Shaping a minibinder for a Streptomyces N-acetyltransferase

The target, an N-acetyltransferase from Streptomyces (possibly one domain of it): MLVKWCDRGHLRWRGDRKDLAVTTVVLRSTDLTLRPWEQGDAGVLAALADDEEVRRWTSHRVAGLQDAVRWIATQEAGWESGKRLSFAILMTGRVVGHIVLKQSGGETRGEVGYWTGASARGLGVASRAVELLTTWAFDTRTEVGLSRLELIHNAGNPASCRVAQKAGYTLESVLPPRAPHEAEGHLHARERSTVHLS

The starting design, an 86-residue minibinder: MEEFLEKFIEFLRELIDDKEELEKFIKVVKTDEFLELLEKYYDNESKFQDKVIELVEEKNGGPLSPEQERMIRFLLVQLDDLIRYR

The site took in the target's N-terminal loop around Trp5 and Trp13, a loop around Ser59, the helix bearing Ala77 and Glu80, strands carrying Arg84, Lys102 and Ile152, and a loop around Arg178. All structures and effects on binding here were computed, not measured.

Step 1. Glu45 to Asp, in the binder's fourth helix, improved predicted binding. Glu45 had rested against the target's Ser59, with a hydrogen bond between their backbones. Asp kept both contacts, added packing against target His60 and hydrogen-bonded to the backbone of Arg61. The shorter acid probably fitted this loop more closely, and it was carried forward.

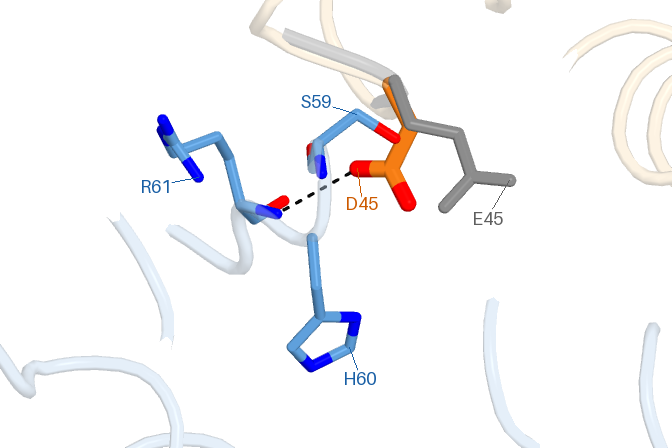
Glu45 to Asp beside target Ser59, His60 and Arg61, with the old side chain gray, the new one orange and target residues blue. Here and below, any dashes link polar atoms that lie close in one sampled model; some don't hold up in repeat predictions, and the text doesn't count them.

Step 2. Arg70 to Ala, in the binder's fifth helix, sharply reduced predicted binding. The arginine had lain along the target's Ala73 and Ala77, hydrogen-bonded to the Ala73 backbone and formed a salt bridge with Glu80. Alanine only grazed that helix, and the binder shifted, losing the contacts of its Leu15 and Phe74 with target Trp13. Both the length and the charge of arginine seemed useful.

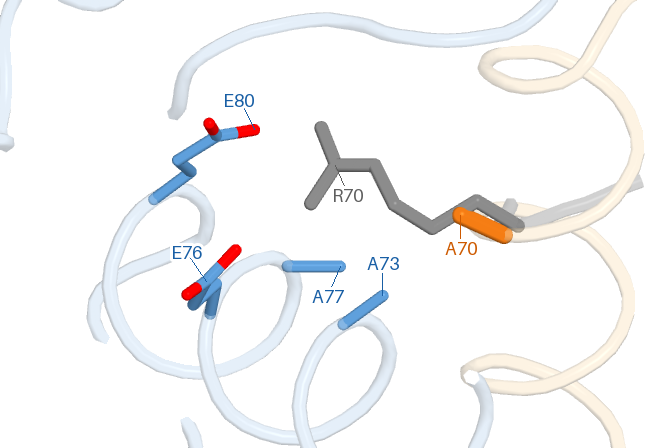
Arg70 to Ala, with target Ala73, Ala77 and Glu80.

Step 3. Glu14 to Gln, Leu15 to Phe, Gln68 to Asn and Arg70 to Trp together left predicted binding greatly reduced. In the best design so far, these positions had touched the target's Arg14, Trp13 and Lys83, Trp5, and Glu80 and its helix, respectively. The variant could not be placed reliably. Losing the Glu80 salt bridge may have contributed, though no swap could be singled out.

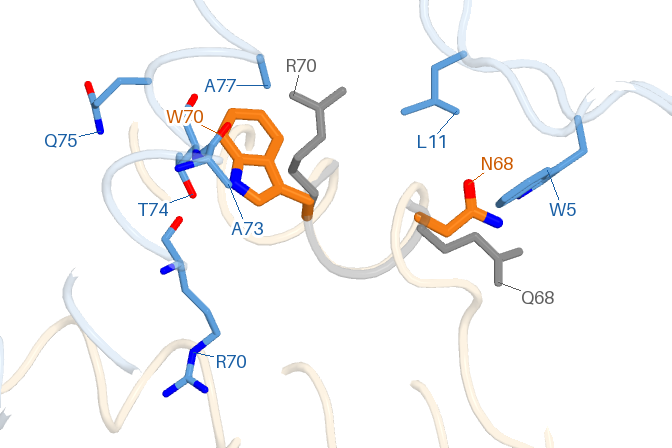
Arg70 to Trp and Gln68 to Asn, overlaid on the earlier pose, near target Trp5, Ala73 and Ala77.

Step 4. With Asp81 to Arg, in the binder's fifth helix, predicted binding fell steeply. Asp81 had formed salt bridges with the target's Arg84 and Lys102. The swap brought a positive charge to an already positive patch, a likely reason that no dependable complex emerged.

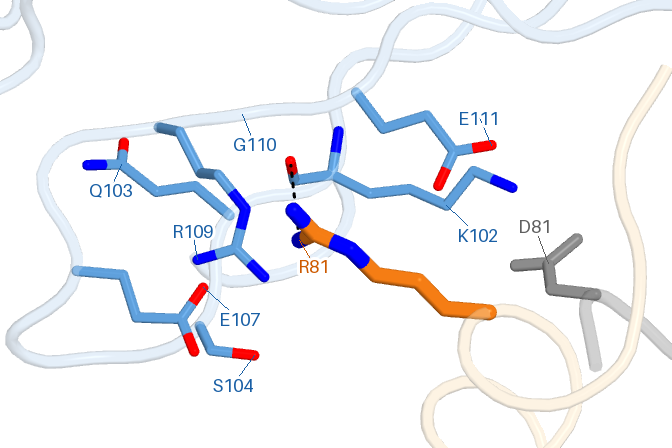
Asp81 to Arg, with target Lys102, Arg109 and Glu111.

Step 5. Asp81 to Gln also cut predicted binding heavily, leaving the binder's position uncertain. Glutamine can hydrogen-bond but cannot form salt bridges with target Arg84 and Lys102. Merely avoiding repulsion was apparently not enough.

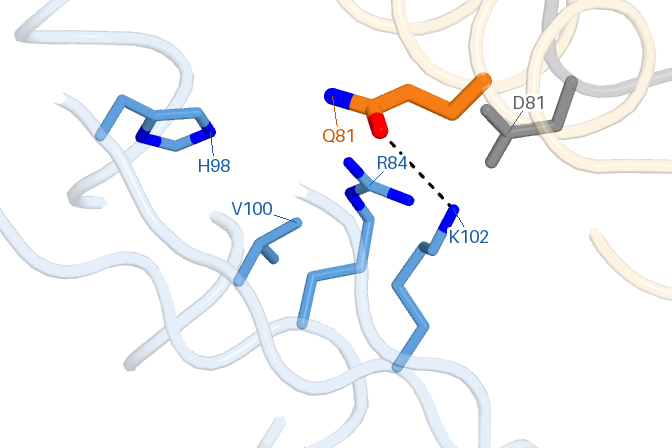
Asp81 to Gln, with target Arg84 and Lys102.

Step 6. Glu14 to Asp, Asp18 to Gln, Ser46 to Pro and Glu67 to Leu brought a large drop in predicted binding. The original residues had met the target's Arg14, Lys4, Arg61 and Glu80, the last as a close approach of like charges. No trustworthy arrangement was found for the variant. Proline could not donate serine's hydrogen bond to the Arg61 backbone and may have strained the fourth helix, but its effect was not isolated.

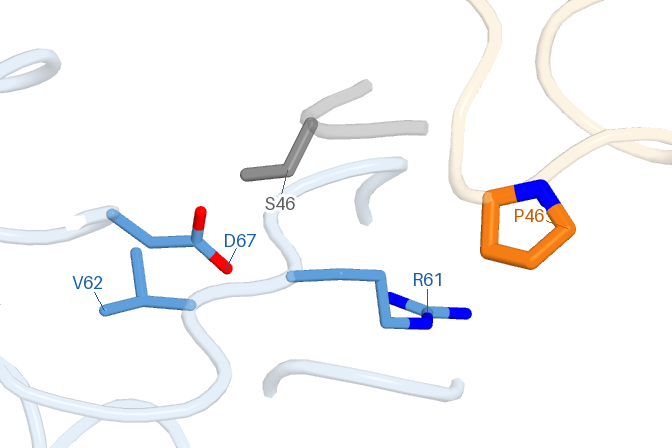
Ser46 to Pro, overlaid on the earlier pose, beside target Arg61, Val62 and Asp67.

Step 7. After Phe74 to Asn, Asp81 to Gln, Ile83 to Asp and Tyr85 to Gln, predicted binding was far lower. The binder's Phe74 had nestled between target Trp13 and the helix around Ala77, Ile83 had touched Pro180, and Tyr85 had sat among Ile152, Asn154 and Leu175. The complex became uncertain, but Gln81 alone had already done that, so little could be learned about the other swaps.

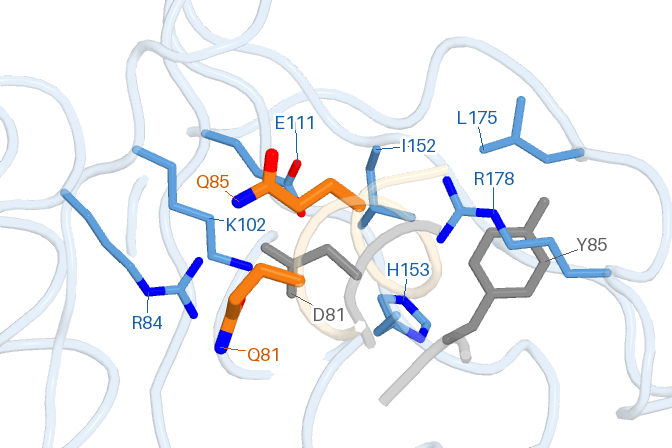
Tyr85 to Gln and Asp81 to Gln, overlaid on the earlier pose, with target Arg84, Lys102, Ile152 and Leu175.

Step 8. Glu14 to Tyr with Tyr85 to Asn reduced predicted binding severely. The binder's Glu14 had bonded to target Arg14 through its backbone, while Tyr85, in the tail, had packed broadly and hydrogen-bonded to the backbone of target Pro176. The variant had no reliable placement. Asparagine was probably too small to stand in for the ring, though Tyr14 may have shared the blame.

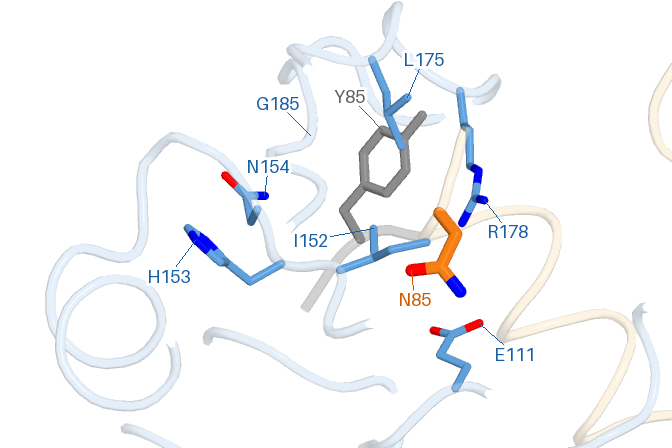
Tyr85 to Asn, overlaid on the earlier pose, among target Ile152, Asn154 and Leu175.

Step 9. Asp17 to Tyr, in the loop after the binder's first helix, lowered predicted binding by a wide margin. Asp17 had formed a salt bridge with the target's Arg14, and the variant yielded no convincing complex. The lost charge, the added bulk or a disturbed turn could each have been responsible.

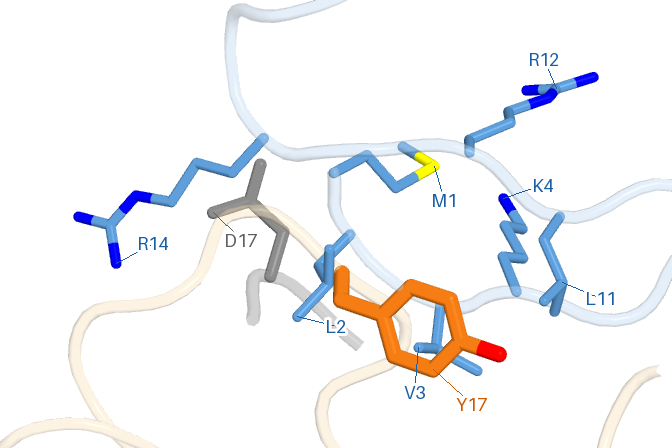
Asp17 to Tyr, overlaid on the earlier pose, near target Leu11, Arg12 and Arg14.

Step 10. Predicted binding improved with Met71 to Trp and Gln78 to Thr, both in the binder's fifth helix. Met71 had touched the target's Leu11 and Trp13. Tryptophan kept these and also reached Trp5, His10, Ala77 and Glu80, spanning the N-terminal loop and the neighboring helix. Gln78 had only brushed target Arg84, and Thr78 made no lasting contact. The larger ring was the likelier cause, although it was not tested alone. Both swaps were kept.

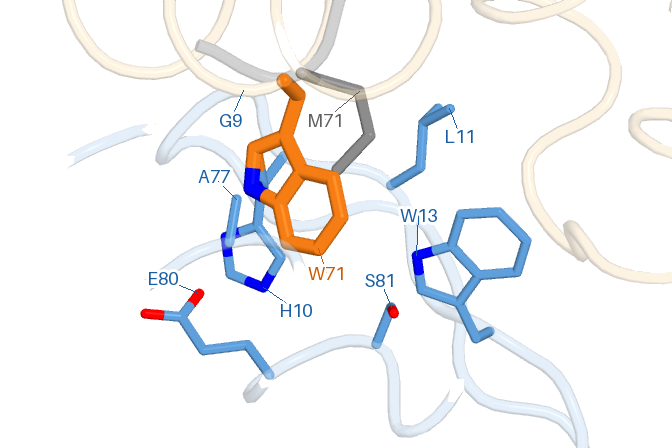
Met71 to Trp, among target His10, Leu11, Trp13, Ala77 and Glu80.

Step 11. Phe4 to Tyr, Leu15 to Glu, Asp43 to Asn and Ser46 to Met gave improved predicted binding. In the first helix, Tyr4 met target Arg178, where phenylalanine had made no steady contact. Glu15 kept leucine's contacts with target Trp13 and Arg14, turned packing against Lys83 into a salt bridge, and reached Ser104 and the Gly105 backbone. Asn43 preserved a backbone hydrogen bond to target Arg61. Met46 traded serine's hydrogen bond for packing against the target's Arg61, Val62, Asp67 and Trp71. The credit could not be divided, and all four joined the best design so far.

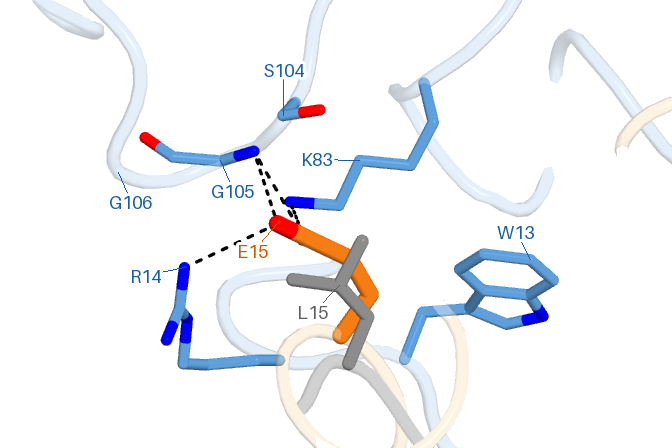
Leu15 to Glu, with target Trp13, Lys83, Ser104 and Gly105.

Step 12. Asp81 to Thr greatly reduced predicted binding. The salt bridges to target Arg84 and Lys102 had persisted through the accepted swaps, and with threonine the binder's placement became doubtful. A long positive, a neutral amide and a small hydroxyl side chain had now fared alike, suggesting that the negative charge mattered.

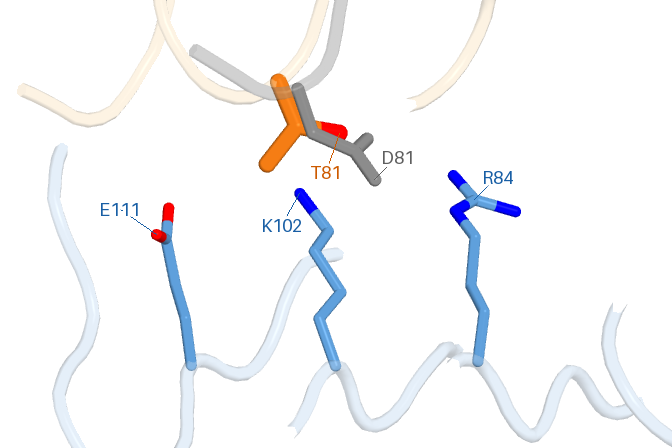
Asp81 to Thr, overlaid on the earlier pose, beside target Arg84, Lys102 and Glu111.

Step 13. Asp50 to Pro, Glu69 to Met, Phe74 to Pro and Tyr85 to Asn sent predicted binding far down. The binder's Asp50 and Glu69 had both formed salt bridges with the target's Arg70, and Phe74 and Tyr85 had packed extensively. The swaps removed these charges and rings and put prolines into two helices. Any of those changes might explain why no credible complex was predicted.

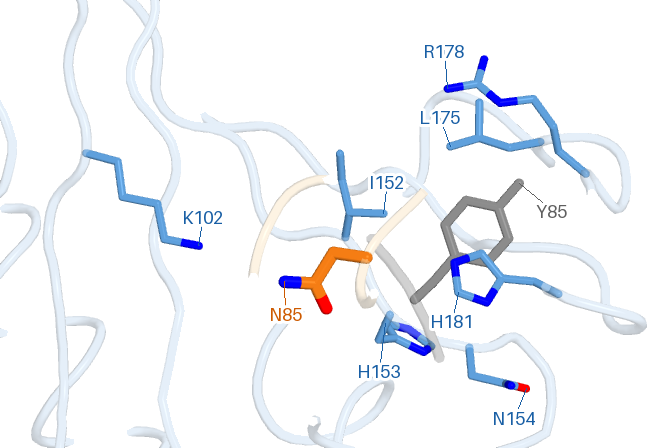
Tyr85 to Asn, overlaid on the earlier pose, with target Ile152, His153, Asn154 and Leu175.

Step 14. With Asp45 to Ser, Arg70 to Ala, Trp71 to Arg and Arg86 to Asn, predicted binding was much reduced. The binder shifted. Its Ser45 held on to target Ser59 but lost His60 and Arg61, Ala70 lacked the Glu80 salt bridge, and Arg71 retained only Trp13 from tryptophan's broad footprint. Asn86 gave up packing against target Thr58, Ser59 and His181. Ala70 had been very costly alone, so the others' shares were unclear.

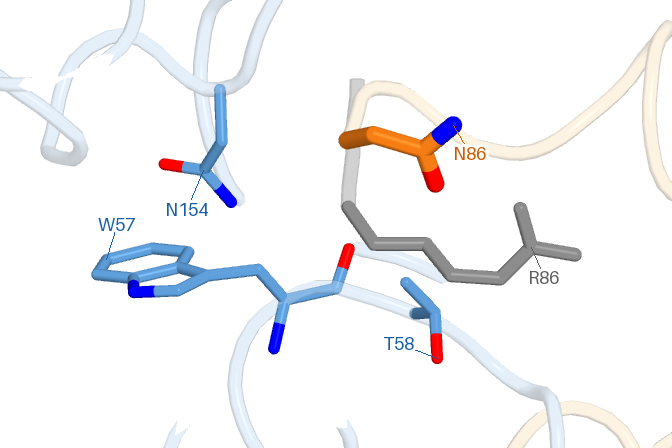
Arg86 to Asn, with the old binder overlaid on the new pose, near target Trp57, Thr58 and Asn154.

Step 15. Glu15 to Asp, Val28 to Ile, Asn43 to Ala and Arg84 to Leu reduced predicted binding. Asp15 still met the target's Trp13 and Arg14 but lost Lys83, Ser104 and Gly105, probably because it was too short. Ile28 lost a faint touch on target Val3, and Ala43 no longer bonded to Arg61. In the tail, Leu84 lay against target Ser59 and His181 but gave up a salt bridge with Glu111. Several of these losses may have added up.

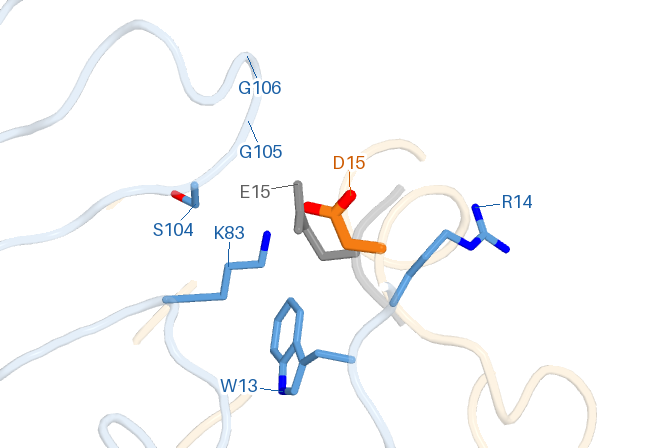
Glu15 to Asp, with target Trp13, Arg14, Lys83 and Gly105.

The best design overall came from step 11, with a confidently modelled interface and predicted binding far better than at the start. It carried Phe4 to Tyr, Leu15 to Glu, Asp43 to Asn, Glu45 to Asp, Ser46 to Met, Met71 to Trp and Gln78 to Thr.

Its sequence: MEEYLEKFIEFLREEIDDKEELEKFIKVVKTDEFLELLEKYYNNDMKFQDKVIELVEEKNGGPLSPEQERWIRFLLVTLDDLIRYR

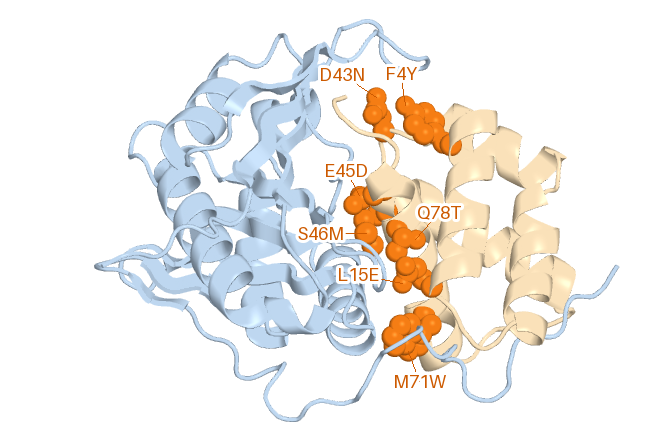
The final complex, with the target pale blue, the binder pale orange and side chains that differ from the start as orange spheres.

What did this target want from a binder? The single swaps showed most clearly that the predictions favored Asp81 facing the target's Arg84 and Lys102, Arg70 reaching its Glu80, Asp17 beside its Arg14, and the short Asp45 against its Ser59 loop. Less directly, combined swaps favored large aromatics at binder positions 71 and 74 around target Trp13 and Ala77, and at 85 near Ile152 and Leu175. They also pointed to the longer acid Glu15 for target Lys83 and a flexible, nonpolar Met46 near target Val62. The predictions argued against removing the charges at binder positions 17, 70 and 81 and, more tentatively, against replacing those rings with polar side chains or putting proline in the interface helices.